Engineer: The target is a cytochrome c from Burkholderiales, possibly a single domain of it: MPRFRLRTVRWYGIVLGGGALLLPCAFAQAQTPDPAQLAEGKLLFQKQANPACATCHTLKDAGSTGAIGPNLDDTGPSKDDIRGVLHSGLGAMPQFDDHLSKDQIDALVNYVFWATHPH

The starting design is an 87-residue minibinder: DPNPNRPPGMSEEEAAQFAKQIFDNPLKRKDRFKGYDVDNMSDEELAEIRKKSGYPEDFIDFIAEEAKEFGKPEYERAFKYFLLDAQ

Backbone model:
Amino acid sequence: MPRFRLRTVRWYGIVLGGGALLLPCAFAQAQTPDPAQLAEGKLLFQKQANPACATCHTLKDAGSTGAIGPNLDDTGPSKDDIRGVLHSGLGAMPQFDDHLSKDQIDALVNYVFWATHPH
Amino acid sequence: DPNPNRPPGMSEEEAAQFAKQIFDNPLKRKDRFKGYDVDNMSDEELAEIRKKSGYPEDFIDFIAEEAKEFGKPEYERAFKYFLLDAQ
């Protein structure tokens, strides 16, 4: 093989190949939720949301057994579903984004999704 | 305890605020309930709308007692509207 063509292929392969094989792993790591955000979401769920989510919802990770609302381990809600009901409320579930910050809403969404899906 | 069915971990003030949010929604939409005579509802009719609401019995008892504690007949009607709207 021509030395230039082989070195060009190996240069792209070495630089991009190593980077490409590690880039999928790095992207997967970048998608892992921040542990501090998960801890904030869990504390909001258990105690600090007004009312506390644990009062009405069962969620095994949080140690909650509330039966007024859906069992979240059974429903496995999407992030969009979680965010939607926190915004609008539903039946006995109040709106939360009128008294929780955007960062607190994000923490709850990410925690509940993480806790109810394979991880 | 003025409401023995208050959810665990909820203070009296939190319970009242929560119940008020539940009642305010059907009160804002009371025109939807004009066809219902909730003031003359039989015990059998009330039992049916409680069952059809899908909420746990102790939660319904909690909300019913909170409606009485507001001291206005409008909130006792709002309780029944909430059960009707949950269907």
């Amino acid at each position: 093989m021509p030395r230039f063509r082989l070195r060009t292929v190996r240069w792209y392969g070495i630089v991009l190949g190593g980077g490409a094989l590690l880039l999928p792993c790095a992207f997967a790591q970048a998608q892992t939720p921040d542990p501090a955000q998960l801890a904030e979401g869990k504390l909001l769920f258990q105690k600090q949301a007004n009312p506390a989510c644990a009062t009405c919802h069962t969620l095994k990770d949080a140690g909650s057994t509330g039966a007024i609302g859906p069992n979240l381990d059974d429903t496995g809600p999407s992030k969009d579903d979680i965010r939607g009901v926190l915004h609008s409320g539903l039946g006995a579930m109040p709106q939360f984004d009128d008294h929780l910050s955007k960062d607190q809403i994000d923490a709850l969404v990410n925690y509940v999704f993480w806790a109810t899906h394979p991880h | 305890d003025p409401n023995p069915n208050r959810p665990p971990g909820m203070s009296e003030e939190e319970a009242a605020q929560f119940a008020k949010q539940i009642f305010d929604n059907p009160l804002k939409r009371k025109d939807r309930f004009k066809g219902y005579d909730v003031d003359n509802m039989s015990d059998e009719e009330l039992a049916e709308i409680r069952k059809k609401s899908g909420y746990p019995e102790d939660f319904i008892d909690f909300i019913a007692e909170e409606a009485k504690e507001f001291g206005k007949p409008e909130y006792e009607r709002a309780f029944k509207y909430f059960l009707l709207d949950a269907q």

How does it sit?

Analyst: It gathers mainly around a target loop. Binder Phe18 and Ile22 in helix 1, Tyr55 in a loop, Phe59 in helix 3 and Phe82 in helix 4 all touch target Ala92, and Tyr55 hydrogen-bonds to its backbone. Binder Phe18 and Gln21 meet target Pro94, while binder Phe82 reaches target Gly91. On another loop, target Ile68 lies against binder Pro7, Pro56 and Phe59. Structures and outcomes alike are computed predictions, with nothing measured in a lab.

Engineer: Call the best design so far the parent. What do the binder mutations Gln21Leu and Phe59Ile do?

Analyst: Predicted binding is far weaker. Gln21 touches target Pro94 and Phe59 spans target Ile68 and Ala92 in the parent, but the variant has no reliable placement. Losing either the amide or the ring could be responsible.

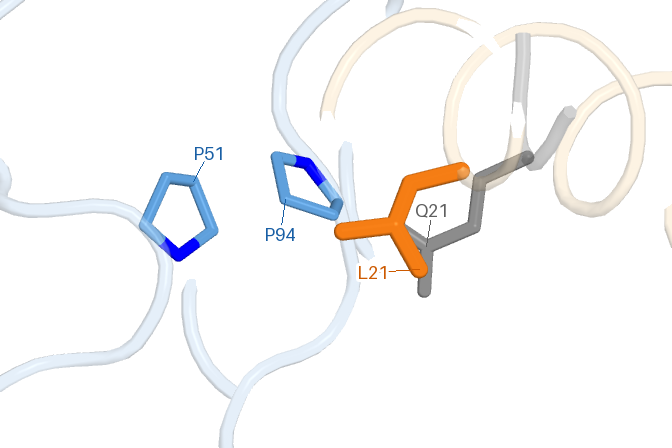
Gln21Leu near target Pro51 and Pro94, with the old side chain gray, the new one orange and target residues blue. Only one of the repeated predictions is pictured each time, with dashes for its possible hydrogen bonds; the description keeps to bonds found in a majority of the models.

Engineer: What about Glu12Pro with Ile63Met?

Analyst: The modelled interface deteriorates, and the pose becomes uncertain. Neither original residue, in helices 1 and 3, steadily touches the target, so contacts don't explain it.

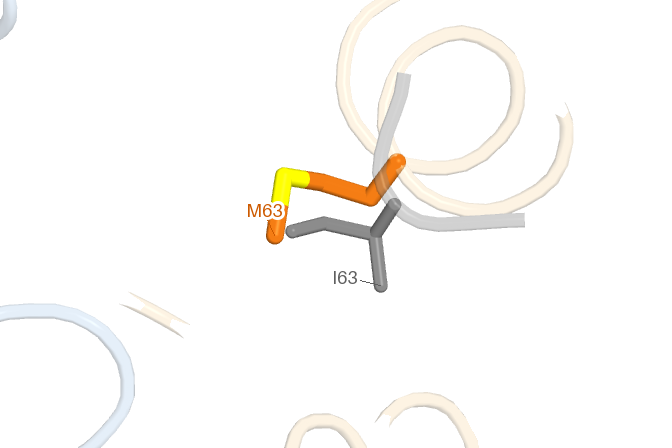
Ile63Met, with no target residue close enough to draw.

Engineer: And Pro7Ile, Phe18Ala and Gln21Met?

Analyst: Together they are predicted to weaken binding greatly. The original residues cover target Ile68, Ala92 and Pro94, and their replacements can't be placed with confidence. Alanine removes most of Phe18's packing surface, a plausible cause that isn't isolated here.

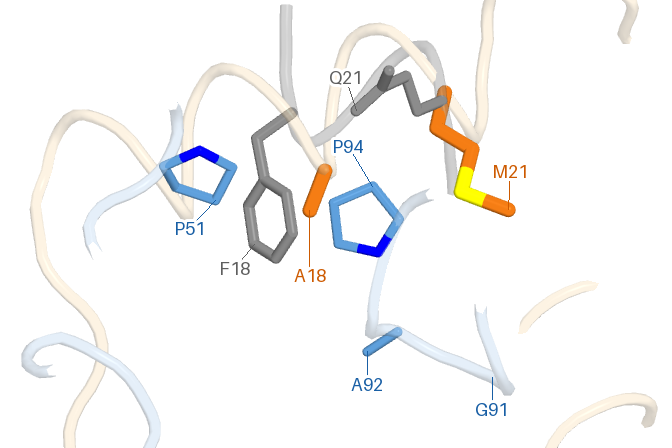
Gln21Met and Phe18Ala, laid onto the parent's pose by target Pro51, Gly91, Ala92 and Pro94.

Engineer: Suppose Pro7Ile comes with Tyr55Leu.

Analyst: Predicted binding is again much weaker, with no dependable pose. Pro7 normally rests on target Ile68. Leucine lacks a hydroxyl, so it probably forfeits Tyr55's hydrogen bond to target Ala92.

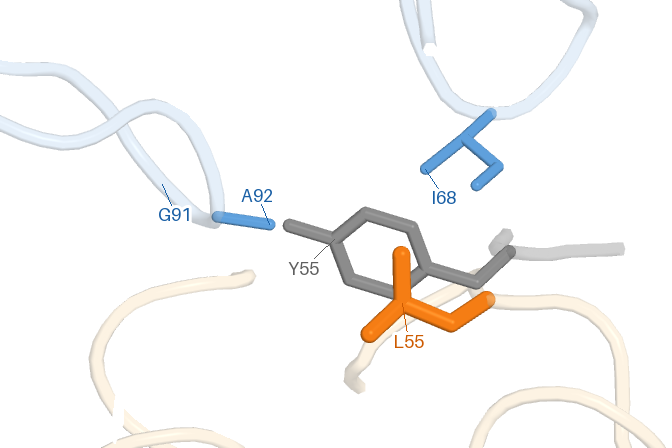
Tyr55Leu beside target Ile68, Gly91 and Ala92.

Engineer: How do Phe18Glu, Gln21Phe and Tyr55Glu fare?

Analyst: The modelled interface deteriorates sharply. Contacts with target Ala92 and Pro94 give way to an unsettled pose. Two rings become carboxylates, which are likely costly to bury against these nonpolar side chains.

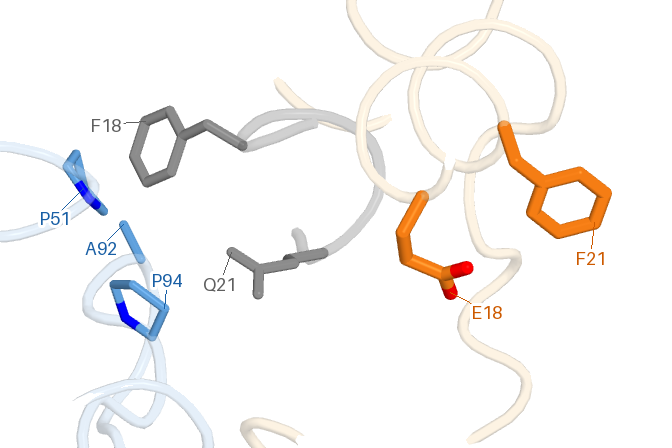
Phe18Glu and Gln21Phe, overlaid on the parent's pose near target Pro51, Ala92 and Pro94.

Engineer: What happens with Phe18Tyr and Phe59Val?

Analyst: Predicted binding is far weaker, and the binder's position is unclear. Both phenylalanines touch target Ala92 in the parent. The added hydroxyl may fit poorly, or valine may be too short to span target Ile68 and Ala92.

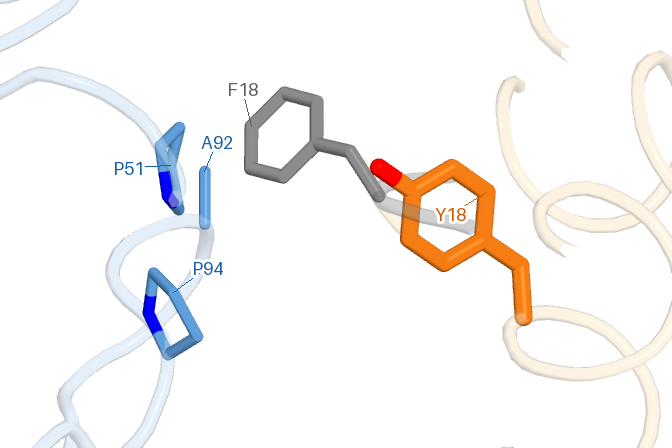
Phe18Tyr, laid onto the parent's pose near target Pro51, Ala92 and Pro94.

Engineer: And Phe33Asn, Ala78Gly and Phe82Met?

Analyst: This set is predicted to weaken binding severely, leaving no trustworthy pose. Of the three original residues, only Phe82 has steady contacts, with target Gly91 and Ala92. But glycine could loosen helix 4, and the loop mutation could matter too, so methionine can't be singled out.

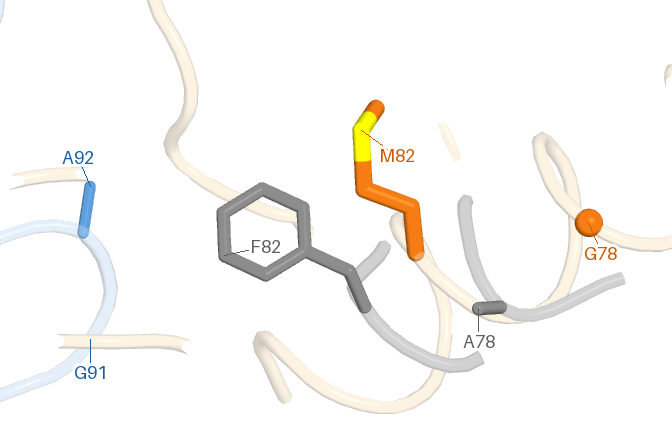
Phe82Met and Ala78Gly, overlaid on the parent's pose by target Gly91 and Ala92.

Engineer: What about Met10Ile with Tyr55Thr?

Analyst: The modelled interface deteriorates greatly, and the placement is doubtful. Loop residue Met10 only grazes target Pro51 and Thr55 in the parent. At binder position 55, threonine keeps a hydroxyl but probably can't reach the backbone of target Ala92.

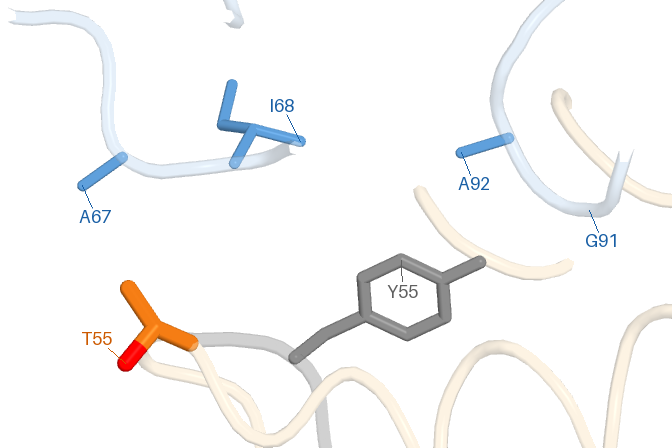
Tyr55Thr, laid onto the parent's pose among target Ala67, Ile68, Gly91 and Ala92.

Engineer: How about Ile22Val and Phe59Tyr?

Analyst: Predicted binding is much weaker, with no settled pose. Both original residues press against target Ala92. The variant merely loses a methyl group and gains a hydroxyl, which suggests a closely fitted patch.

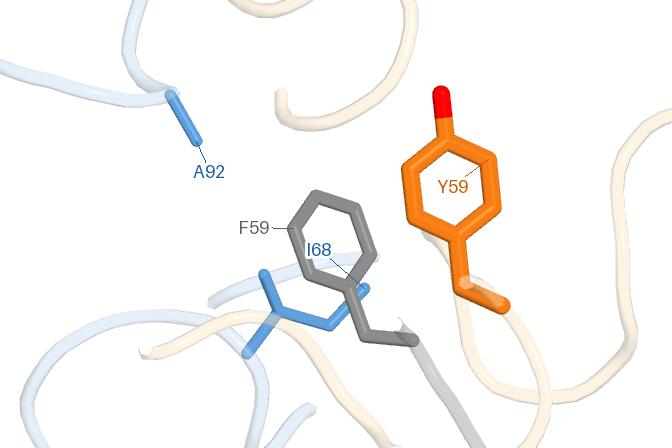
Phe59Tyr, overlaid on the parent's pose beside target Ile68 and Ala92.

Engineer: What do Gln17Val and Phe33Lys do?

Analyst: The modelled interface improves, and this variant becomes the parent. Gln17 in helix 1 only brushes target Asn50, while valine has no steady contact, nor does either residue at binder position 33. Binder Gln21 gains a hydrogen bond to the backbone of target Ala92, so the benefit may be indirect.

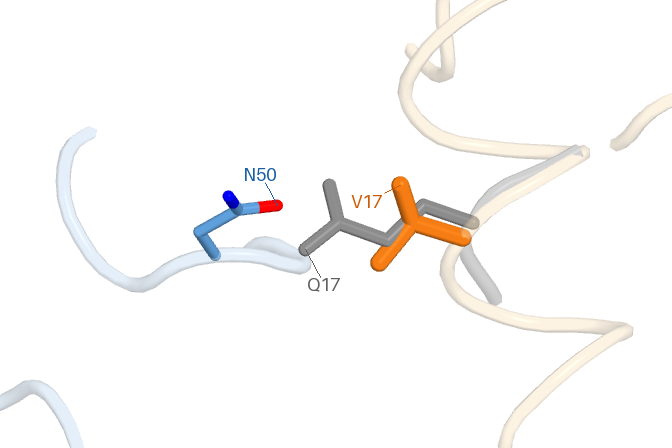
Gln17Val near target Asn50.

Engineer: And Val17Gln with Pro26Ile?

Analyst: Predicted binding is stronger, so both carry forward alongside Lys33. Neither position steadily touches the target before or after, and binder Gln21 loses its new hydrogen bond. Contacts don't explain the gain, though replacing proline might steady helix 1.

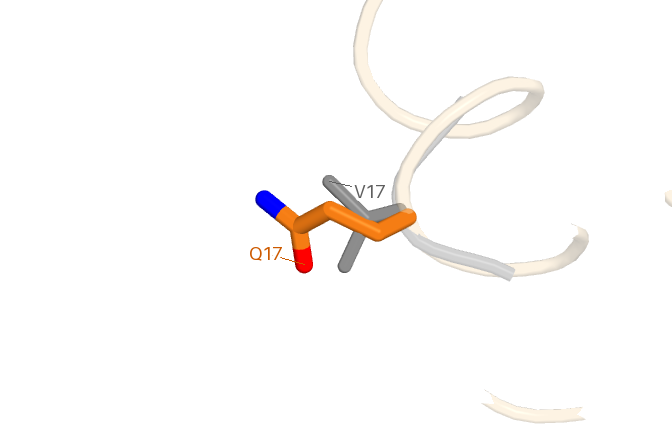
Val17Gln, with no target residue within drawing range.

Engineer: What about Lys51Arg, Asp58Ser and Phe82Met?

Analyst: They are predicted to strengthen binding, giving a new parent. Binder positions 51 and 58 have no steady contacts either way, and Met82 touches target Ala92 as phenylalanine does. The pose shifts, however. Binder Phe18 leaves target Ala92 and Pro94 for target Thr55, and binder Met10 loses target Pro51. Binder Asn25 now meets target Pro94, and binder Lys28 forms a salt bridge with target Asp98. This rearrangement may explain the gain, but no single mutation can take credit.

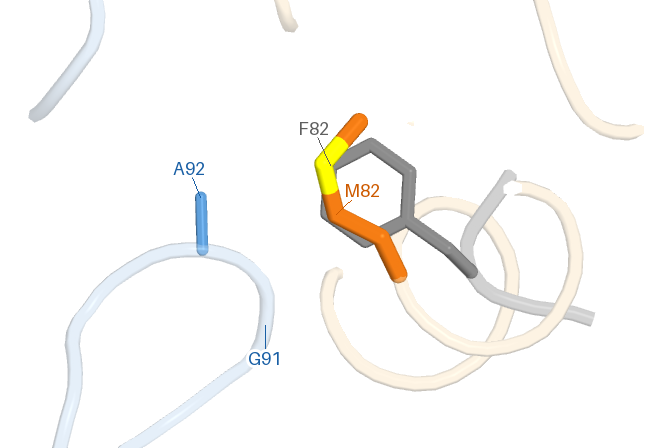
Phe82Met beside target Gly91 and Ala92.

Engineer: How do Lys34Pro and Tyr36Lys fare?

Analyst: Predicted binding is weaker. These loop positions lack steady target contacts in both designs, yet binder Asp85 loses its packing and hydrogen bond with target Gly91. Proline might reshape the loop and disturb the interface from a distance.

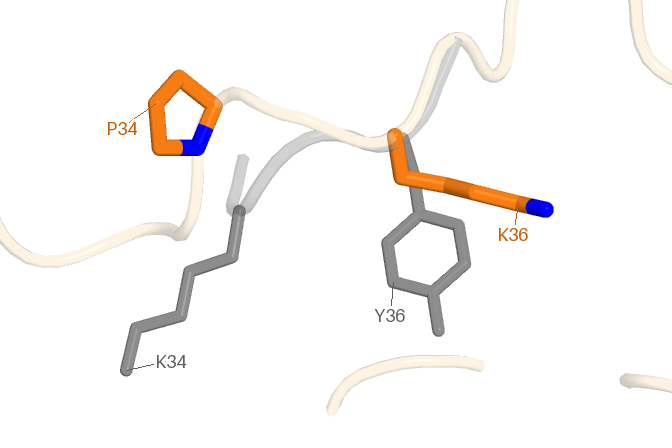
Lys34Pro and Tyr36Lys, with the parent laid onto the new pose and no target residue near enough to draw.

Engineer: And Gln21Phe, Ile22Ala, Arg29Lys and Tyr55Phe?

Analyst: The modelled interface deteriorates severely, with no reliable pose. In the parent, Gln21 hydrogen-bonds to the target backbone at Asn50, loop residue Arg29 at Gly91 and Met93, and Tyr55 at Ala92. Phenylalanine side chains can't form such bonds, and lysine lacks arginine's broad donor group. Alanine also probably reduces the packing that Ile22 gives target Ala92.

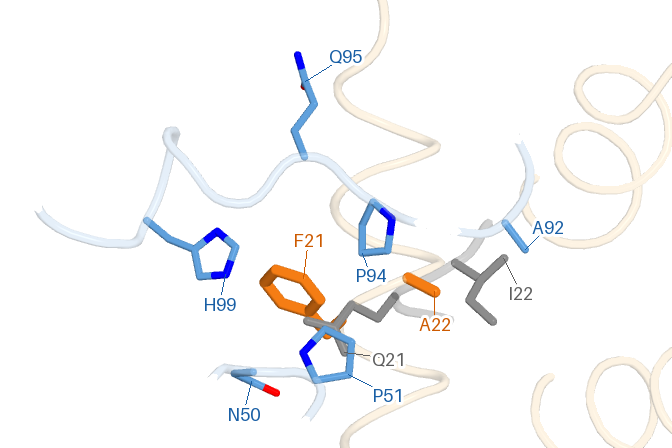
Gln21Phe and Ile22Ala near target Asn50, Pro51, Ala92 and Pro94.

Engineer: What happens with Ile22Leu, Asn25Met, Tyr55Ile and Asp85Leu?

Analyst: Predicted binding is far weaker, and the placement is uncertain. Asn25, Tyr55 and Asp85 hydrogen-bond to the target backbone at Gln95, Ala92 and Gly91 respectively, and nonpolar replacements likely leave those groups unpartnered. Leucine at binder position 22 may also fit target Ala92 differently.

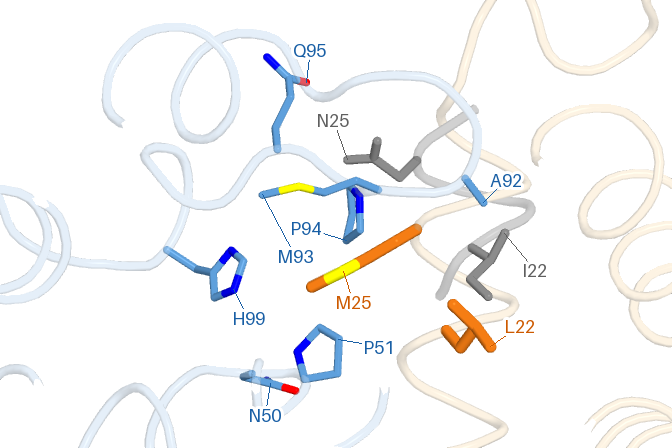
Asn25Met and Ile22Leu near target Ala92, Met93, Pro94 and Gln95.

Engineer: How about Phe59Leu with Asp85Asn?

Analyst: The pair is predicted to weaken binding greatly, and no clear pose emerges. Leucine may cover target Ile68 and Ala92 less well than a ring does, while asparagine could alter the hydrogen bond to target Gly91.

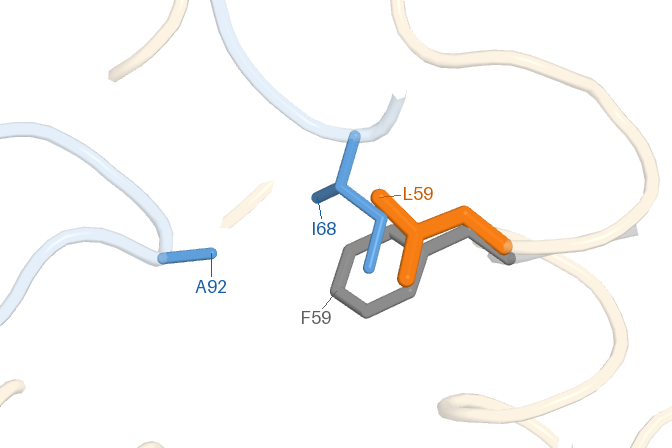
Phe59Leu, laid onto the parent's pose by target Ile68 and Ala92.

Engineer: And Met10Glu, Phe18Trp, Gln21Asp and Arg29Thr?

Analyst: The modelled interface deteriorates sharply. Phe18 lies against target Pro51, Thr55 and Cys56, whereas tryptophan meets target Ile68 instead. The other new residues make no steady contact, giving up Met10's light touch on target Thr55, Gln21's hold on target Asn50 and Pro51, and Arg29's on target Gly89, Leu90, Gly91 and Met93. Aspartate and threonine may be too short. Binder Asp85 also loses its hydrogen bond.

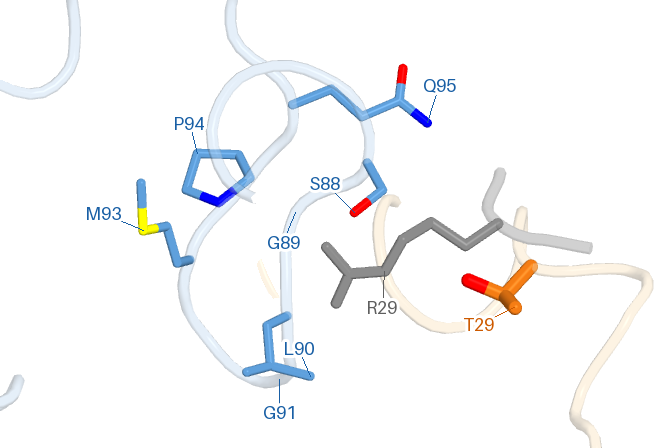
Arg29Thr beside target Gly89, Leu90, Gly91 and Met93.

Engineer: What do Pro56His and Asp85His do?

Analyst: Predicted binding is much weaker, without a dependable pose. In the parent, Pro56 rests on target Ala67 and Ile68, while Asp85 touches target Leu90 and bonds to target Gly91. Histidine may be too bulky at either site.

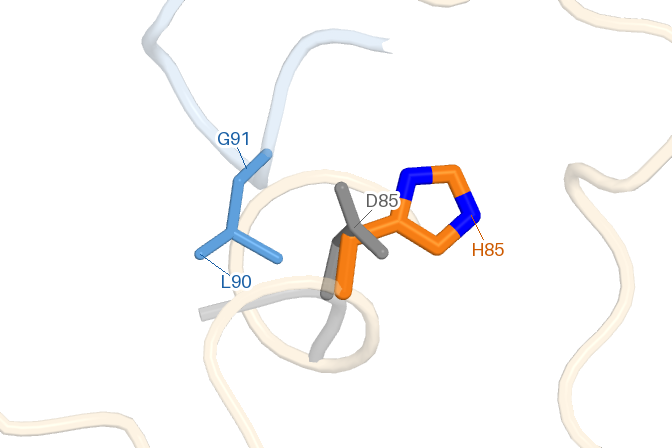
Asp85His near target Leu90 and Gly91.

Engineer: What about Glu12Pro, Tyr36Lys, Ile49Leu and Ile63Met?

Analyst: The modelled interface improves, and all four are kept. None of these positions steadily touches the target before or after, although binder Asn25 gains packing against target Gln95. Three of the mutations also appear in variants that fare worse, so context or Ile49Leu in helix 2 may matter. The contacts can't settle which.

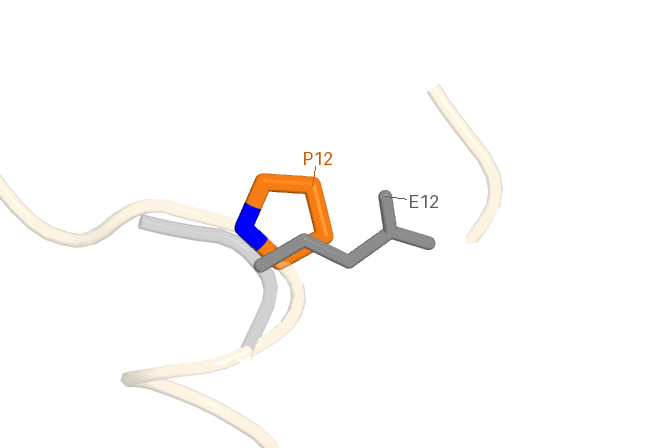
Glu12Pro, with no target residue close enough to show.

Engineer: Which design is best overall?

Analyst: That variant, whose predicted binding is far stronger than the starting design's: DPNPNRPPGMSPEEAAQFAKQIFDNILKRKDRKKGKDVDNMSDEELAELRRKSGYPESFIDFMAEEAKEFGKPEYERAFKYMLLDAQ

It carries Glu12Pro, Pro26Ile, Phe33Lys, Tyr36Lys, Ile49Leu, Lys51Arg, Asp58Ser, Ile63Met and Phe82Met. Its interface is confidently predicted, and among the changed residues only Ile26 and Met82 are part of it.

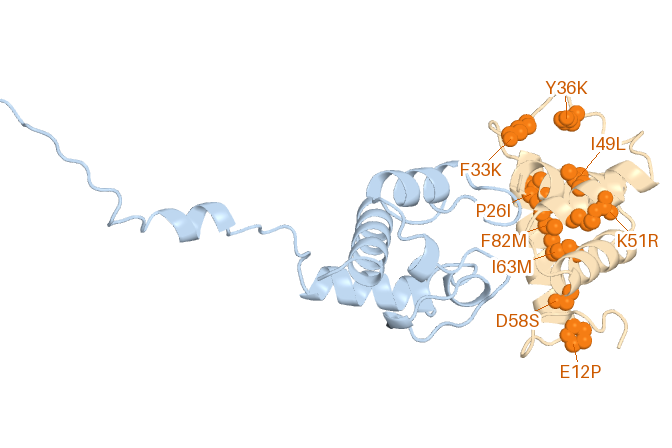
The final complex, with the target pale blue, the binder pale orange and side chains that differ from the start as orange spheres.

Engineer: So what does this target want from a binder?

Analyst: The predictions favor closely fitted nonpolar packing. Binder Ile22, Tyr55, Phe59 and Met82 surround target Ala92, and binder Ile26 meets target Gly91. Binder Phe18, Pro56 and Phe59 cover target Ile68, with Phe18 also reaching target Pro51, Thr55 and Cys56.

They also favor polar partners for the target's loop backbone: binder Tyr55 for target Ala92, binder Arg29 and Asp85 for target Gly91, and binder Asn25 for target Gln95. Binder Gln21 adds a hydrogen bond to target Asn50, and binder Lys28 pairs with target Asp98.

They disfavor variants that strip out those hydrogen-bonding groups or alter binder Phe18, Ile22, Tyr55 or Phe59, even conservatively, though mutations always come in groups and individual blame is an inference. The predicted gains come from keeping those residues while changing positions mostly outside the contact surface.